Client: The target is an Activator of Hsp90 ATPase homologue 1/2-like C-terminal domain-containing protein: MTASTQHELVLVREFDAPREKIYKAWTDPDLMKQWFVPRPWGVAEATLDVRAGGSSVIVMQDPEGNQYPNRGVYLEIVKNEKIVFTDAYTSAWEPAEKPFFTGVILLEDLGNGRTKYTAKALHWRAEDKETHEKMGFHEGWGKAADQLAELLAKM

The starting design is a 63-residue minibinder: RKQGFIGVPVTTENGAQYLLFVAYYYPEDRDEPTPEELKKAEERAKKMAEEFKEYLEKRDRER

Computed backbone of the complex, before any changes:
Amino acid sequence: MTASTQHELVLVREFDAPREKIYKAWTDPDLMKQWFVPRPWGVAEATLDVRAGGSSVIVMQDPEGNQYPNRGVYLEIVKNEKIVFTDAYTSAWEPAEKPFFTGVILLEDLGNGRTKYTAKALHWRAEDKETHEKMGFHEGWGKAADQLAELLAKM
Amino acid sequence: RKQGFIGVPVTTENGAQYLLFVAYYYPEDRDEPTPEELKKAEERAKKMAEEFKEYLEKRDRER
């Protein structure tokens, strides 16, 4: 069999930046605040324990100042190469009641200071994948990637 | 076309919280949408958020 059985959505970009900068933008709370959500929303605060089993808390904020914490756990970290995180846990050993997806970020060196960026959302159910796509996965994750590219150009 | 986003929080009956970002589009010759375009985008985003909430709550009851 050559076809994937995973329920995944995939975004691929080529960035004019080395893997190290992209990895830093994903793992440094001060940088994450600059790109992670479509403007004029922002990230008010991020606490990132970047290691397998480490927790993440990203507090998103709307233009009126209301805050929305997003909690998860890192499953796999390979410096400058791979970040895997999930909403299935709110911290190590605390299962979330209603997980939605696991995220996979892959950074491949293309040479000459360029990187192939692959961002995947993996779902447990086909319906979750279909609903995520209908709700704007490509548009939203694409906008975040556009904002990331803007940040990388200034780094 | 230029692209904008409406962010809509979704909270299910059991308290789980999600954030939905819904894209909308307006002509390239302006830096901002008109108030009417924005209002339509907000109405569409609210409808999509309600559909997402209903999906999540149905899924939650099936577990």

How does it sit?

Consultant: All structures and binding outcomes here are computed, not measured. On the binder's strands, F5, L19 and F21 cover a patch around target P38, W41 and M60, while L20 meets target M135. On its helix, F52 lies against target F100, T131 and M135, and Y55 and R59 engage target D128.

Client: If you tried Q3P and F5Y in the binder, what would you anticipate?

Consultant: A large decline in predicted binding. On the first strand, Q3 only grazes the target, while F5 rests against target P38, E139, G140 and K143. The variant has no reliable pose. Proline may disturb the strand, or the added hydroxyl may fit poorly.

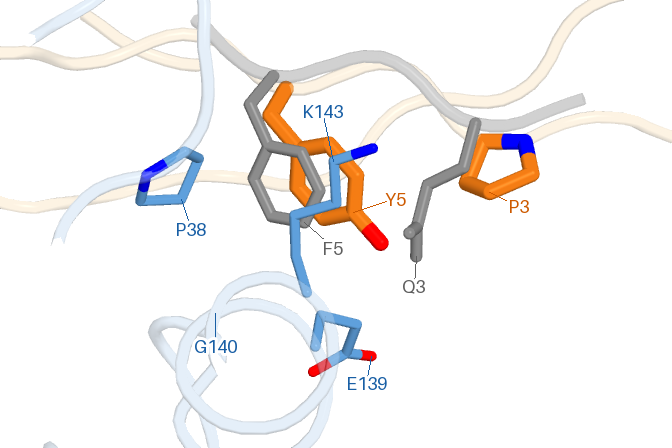
Q3P and F5Y near target P38, E139 and K143, with old side chains gray, new ones orange and target residues blue. Dashes in these pictures mark polar contacts in a single prediction; the discussion ignores those that don't recur across predictions.

Client: Judge the L20V, F52V variant: does binding drop?

Consultant: Yes, it is predicted to drop. Both valines still reach target M135, but position 52 loses target F100, and binder M48 loses M135. Smaller side chains probably fill this hydrophobic patch less well.

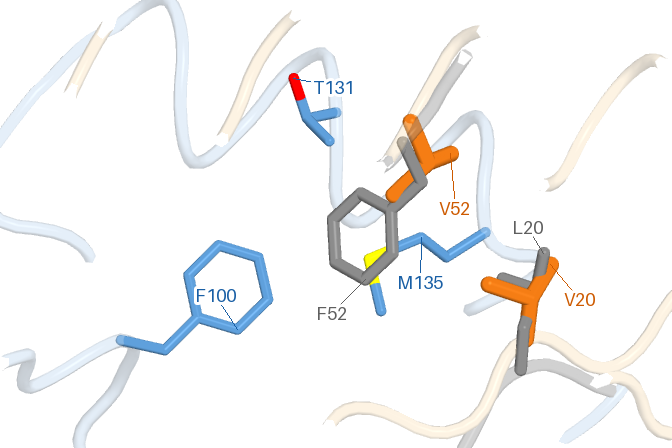
L20V and F52V beside target F100, T131 and M135.

Client: Characterise the outcome of E50K with R63Q.

Consultant: Improved binding is predicted, making this the running best. Helix position 50 has no lasting target contact either way, and terminal residue 63 shifts from brushing target E97 and K98 to brushing K98 and R125. Binder Y18 gains target F100, while binder E62 loses its salt bridge to R125. These contacts don't clearly explain the gain.

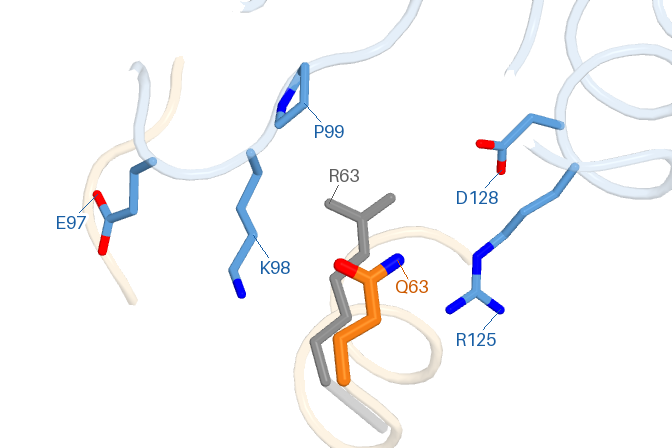
R63Q near target E97, K98 and R125.

Client: Do P9I, L19W and Y55K together favour binding or disfavour it?

Consultant: They strongly disfavour it in the prediction, leaving no dependable pose. Beforehand, binder P9 touches target Y68, L19 meets target W41 and M60, and Y55 hydrogen-bonds to target D128. Tryptophan may crowd its site, and lysine gives up an aromatic ring, but their effects can't be separated.

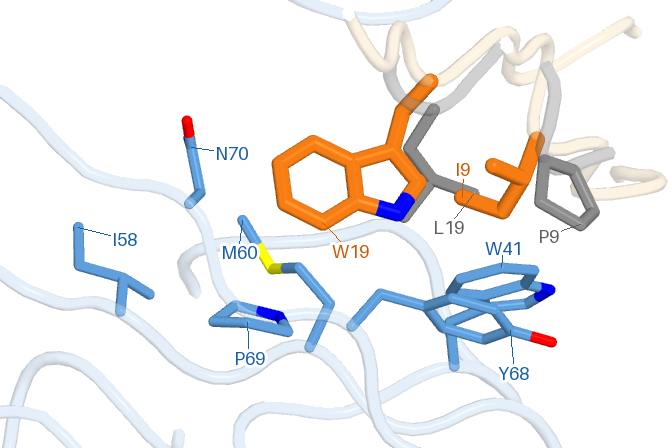
P9I and L19W near target W41, M60 and Y68.

Client: True or false: F21Y with R59Y would boost affinity.

Consultant: False; predicted affinity falls steeply, and the placement becomes uncertain. F21Y brings a hydroxyl to a ring that sits against nonpolar target V37, P38 and W41. R59Y removes the charge that pairs with target D128. Either could be costly.

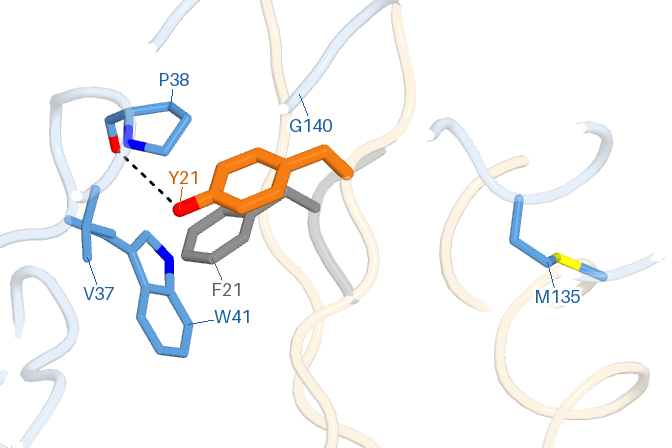
F21Y beside target V37, P38 and W41.

Client: Would L20K with Y55W likely compromise the binder's hold?

Consultant: Yes, severely, by prediction, and no trustworthy pose emerges. Lysine puts charge where leucine meets target M135, and tryptophan is bulkier than Y55 and lacks its hydroxyl, possibly spoiling the hydrogen bonds to target D128.

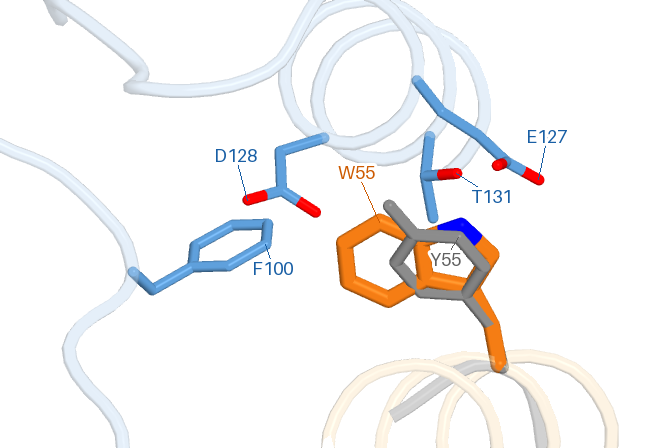
Y55W, laid onto the earlier design's pose, near target E127, D128 and T131.

Client: What would you anticipate from L19V, L20R and Y55N?

Consultant: A large predicted decline, again without a credible pose. Valine shortens the side chain facing target W41 and M60, arginine brings charge to target M135, and asparagine removes the ring lying along target E127, D128 and T131. Each may weaken packing.

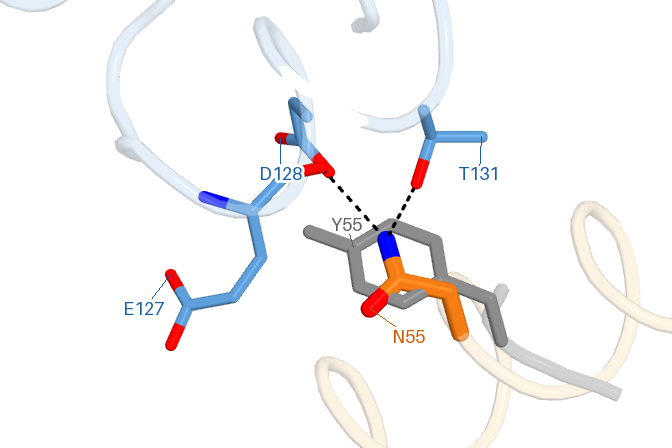
Y55N beside target E127, D128 and T131.

Client: Judge Y18H with K58R: does binding drop?

Consultant: No, predicted binding holds about steady, and the running best stays. On the second strand, H18 keeps target F100 but loses tyrosine's hydrogen bond to the target K98 backbone. Position 58, previously unengaged, gains a salt bridge to target E127, and binder Q63 bonds to K98, perhaps offsetting that loss.

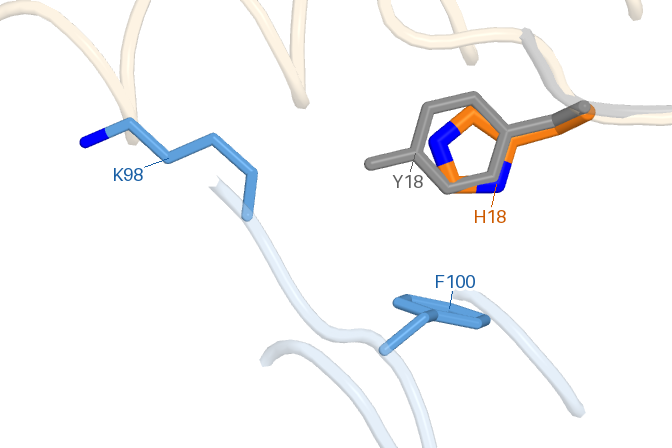
Y18H beside target K98 and F100.

Client: Characterise the trial of L38I with Q63R.

Consultant: Badly impaired binding is predicted. Helix position 38 makes no stable target contact before or after, while R63 gains a hydrogen bond to the target E97 backbone and binder E62 regains target R125. The contacts don't account for the decline.

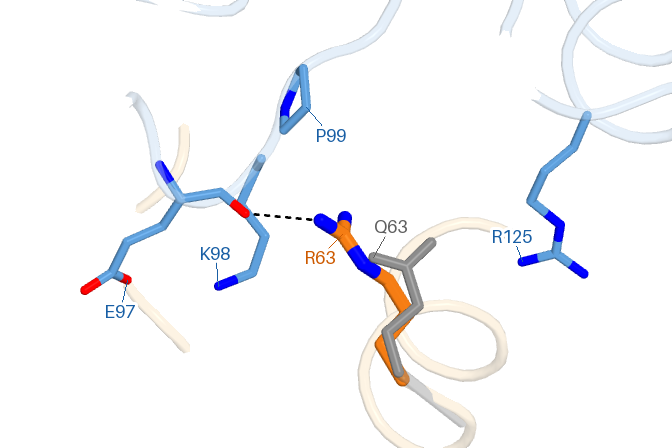
Q63R near target E97, K98 and R125.

Client: Do L19P and L20P favour binding or disfavour it?

Consultant: They disfavour it, as modelled. Binder position 19 keeps target M60 but trades W41 for N70, and position 20 still touches target M135. Proline lacks a backbone NH, so two in succession may weaken the second strand.

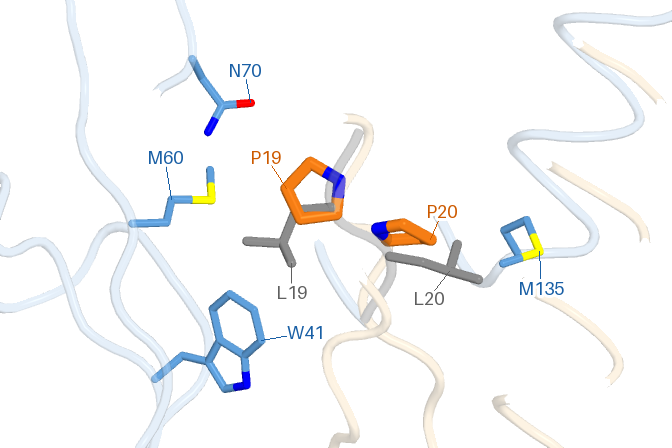
L19P and L20P near target W41, M60, N70 and M135.

Client: True or false: N14Y with L19Q would boost affinity.

Consultant: True, computed affinity rises, and both mutations join the running best. Q19 keeps leucine's contacts with target W41 and M60, adds Y68 and hydrogen-bonds to N70, suggesting this site suits a polar tip. In a binder loop, Y14 rests on target K98, which asparagine only skims. Either could contribute, despite binder R59 losing its bond to the target P99 backbone.

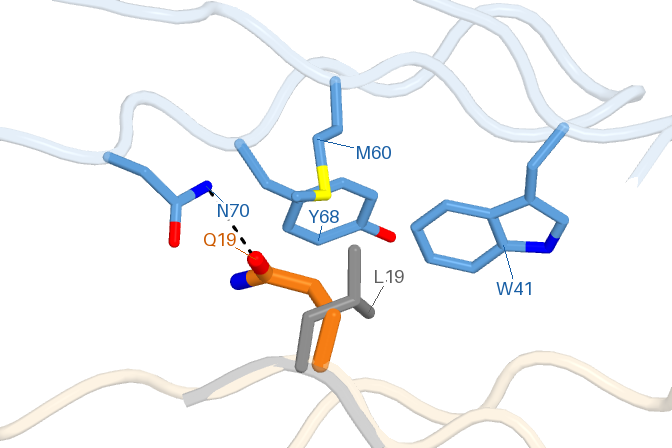
L19Q among target W41, M60, Y68 and N70.

Client: Would Q3E, Y18H and P27D likely compromise the hold?

Consultant: Unlikely; the hold is expected to tighten, and all three are carried forward. E3 only grazes target K143, loop position 27 stays unengaged, and H18 again keeps target F100 while losing the K98 backbone bond. Glutamate might weakly attract K143, but the contacts offer no clear explanation.

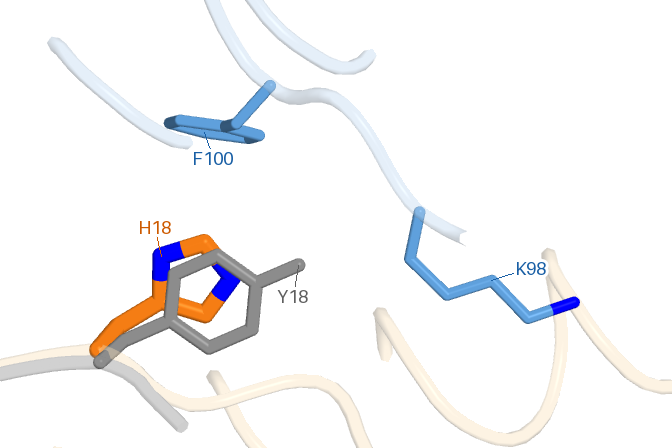
Y18H next to target K98 and F100.

Client: What would you anticipate from A16I, A23V and Y55A?

Consultant: A predicted decline. Strand positions 16 and 23 keep their respective target partners, K98 and E139. A55, however, loses tyrosine's packing and hydrogen bonds at target E127 and D128 and scarcely reaches T131. That is the likeliest cause, though it isn't isolated.

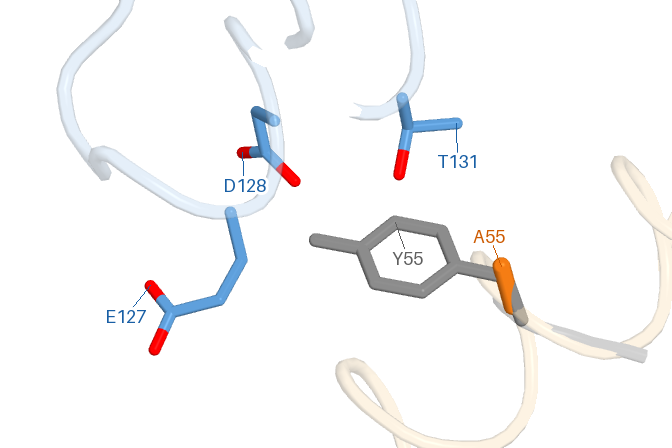
Y55A beside target E127, D128 and T131.

Client: Judge F5Q with Y55H: does binding drop?

Consultant: Yes, sharply, in the prediction. Q5 keeps target P38 and K143 but loses E139. H55 hydrogen-bonds to target D128 and T131, yet loses tyrosine's bonds to the target backbone. Both sites may prefer the larger original rings.

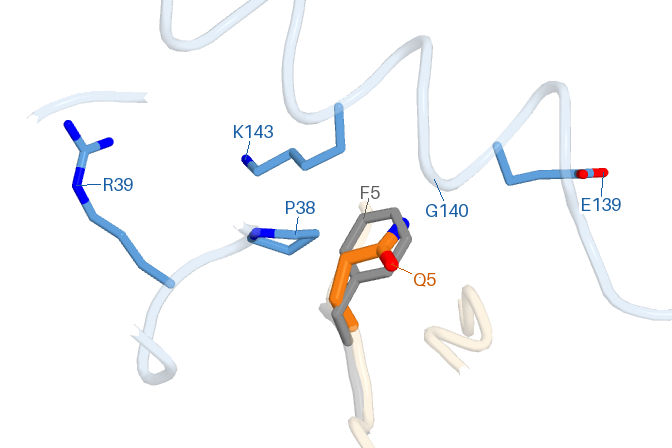
F5Q near target P38, E139 and K143.

Client: Characterise the outcome of H18Y with Q63R.

Consultant: Impaired binding is predicted. Y18 restores the hydrogen bond to the target K98 backbone, but R63 gives up the contact glutamine now makes with target R125. Q63R also appears in an earlier losing pair, which casts suspicion on arginine without proving it responsible.

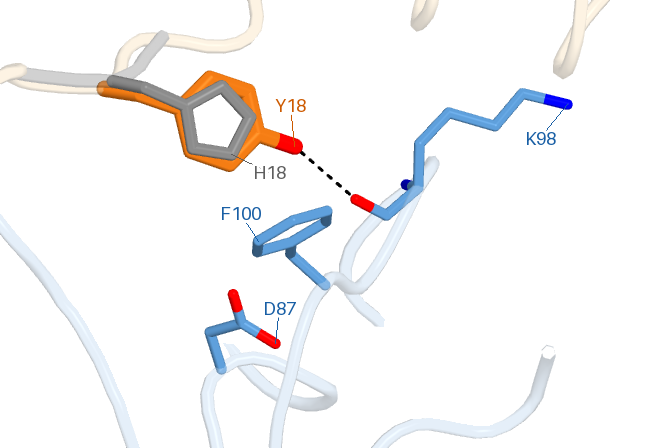
H18Y near target K98 and F100.

Client: Do F5Y and Y25I favour binding or disfavour it?

Consultant: They heavily disfavour predicted binding. Y5 retains target P38, E139 and K143, while strand position 25 loses a glancing contact with E139. Binder Q19 loses target Y68, and binder F21 loses target M60. The strands may shift, though these small changes hardly explain so large a fall.

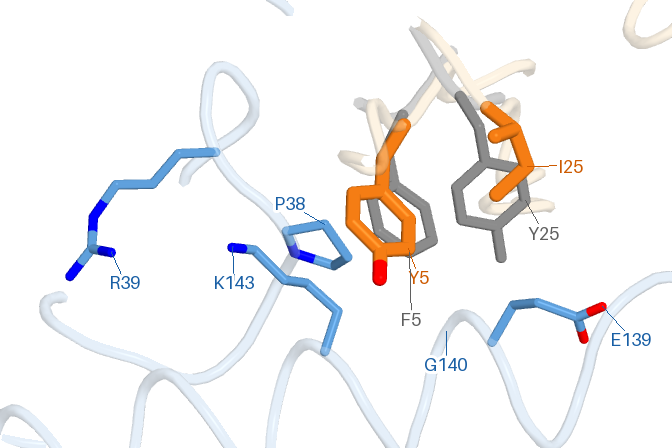
F5Y and Y25I with target P38, E139 and K143.

Client: Which design is best overall?

Consultant: The one carrying Q3E, N14Y, Y18H, L19Q, P27D, E50K and R63Q, with a confidently modelled interface and far better predicted binding than the start: RKEGFIGVPVTTEYGAQHQLFVAYYYDEDRDEPTPEELKKAEERAKKMAKEFKEYLEKRDREQ

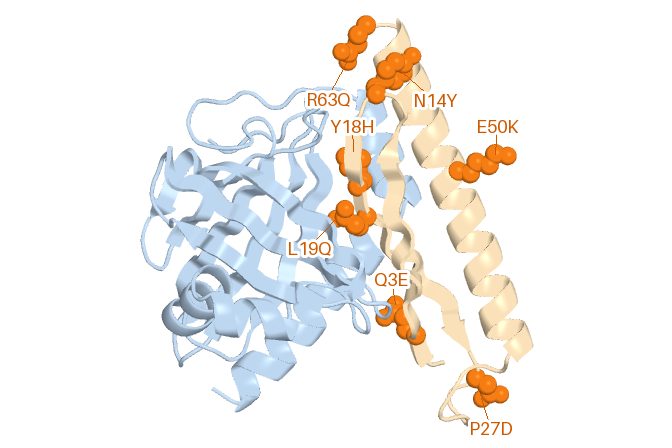
The final complex, with the target pale blue, the binder pale orange and side chains that differ from the start as orange spheres.

Client: What does this target want from a binder?

Consultant: Since mutations come in groups, individual preferences are inferences. On the binder's strands, the predictions favour phenylalanines at 5 and 21 around target P38, leucine at 20 against target M135, and glutamine at 19, packing on target W41, M60 and Y68 while bonding to N70. On the helix, they favour a large hydrophobic F52 reaching target F100, with Y55 and positively charged R59 gripping target D128. Binder position 18 reaches F100 as either histidine or tyrosine, and glutamine looks preferable to arginine at 63.

They argue against hydroxyls on binder F5 or F21, charge at 20, prolines in the strands, shrinking F52 and replacing Y55.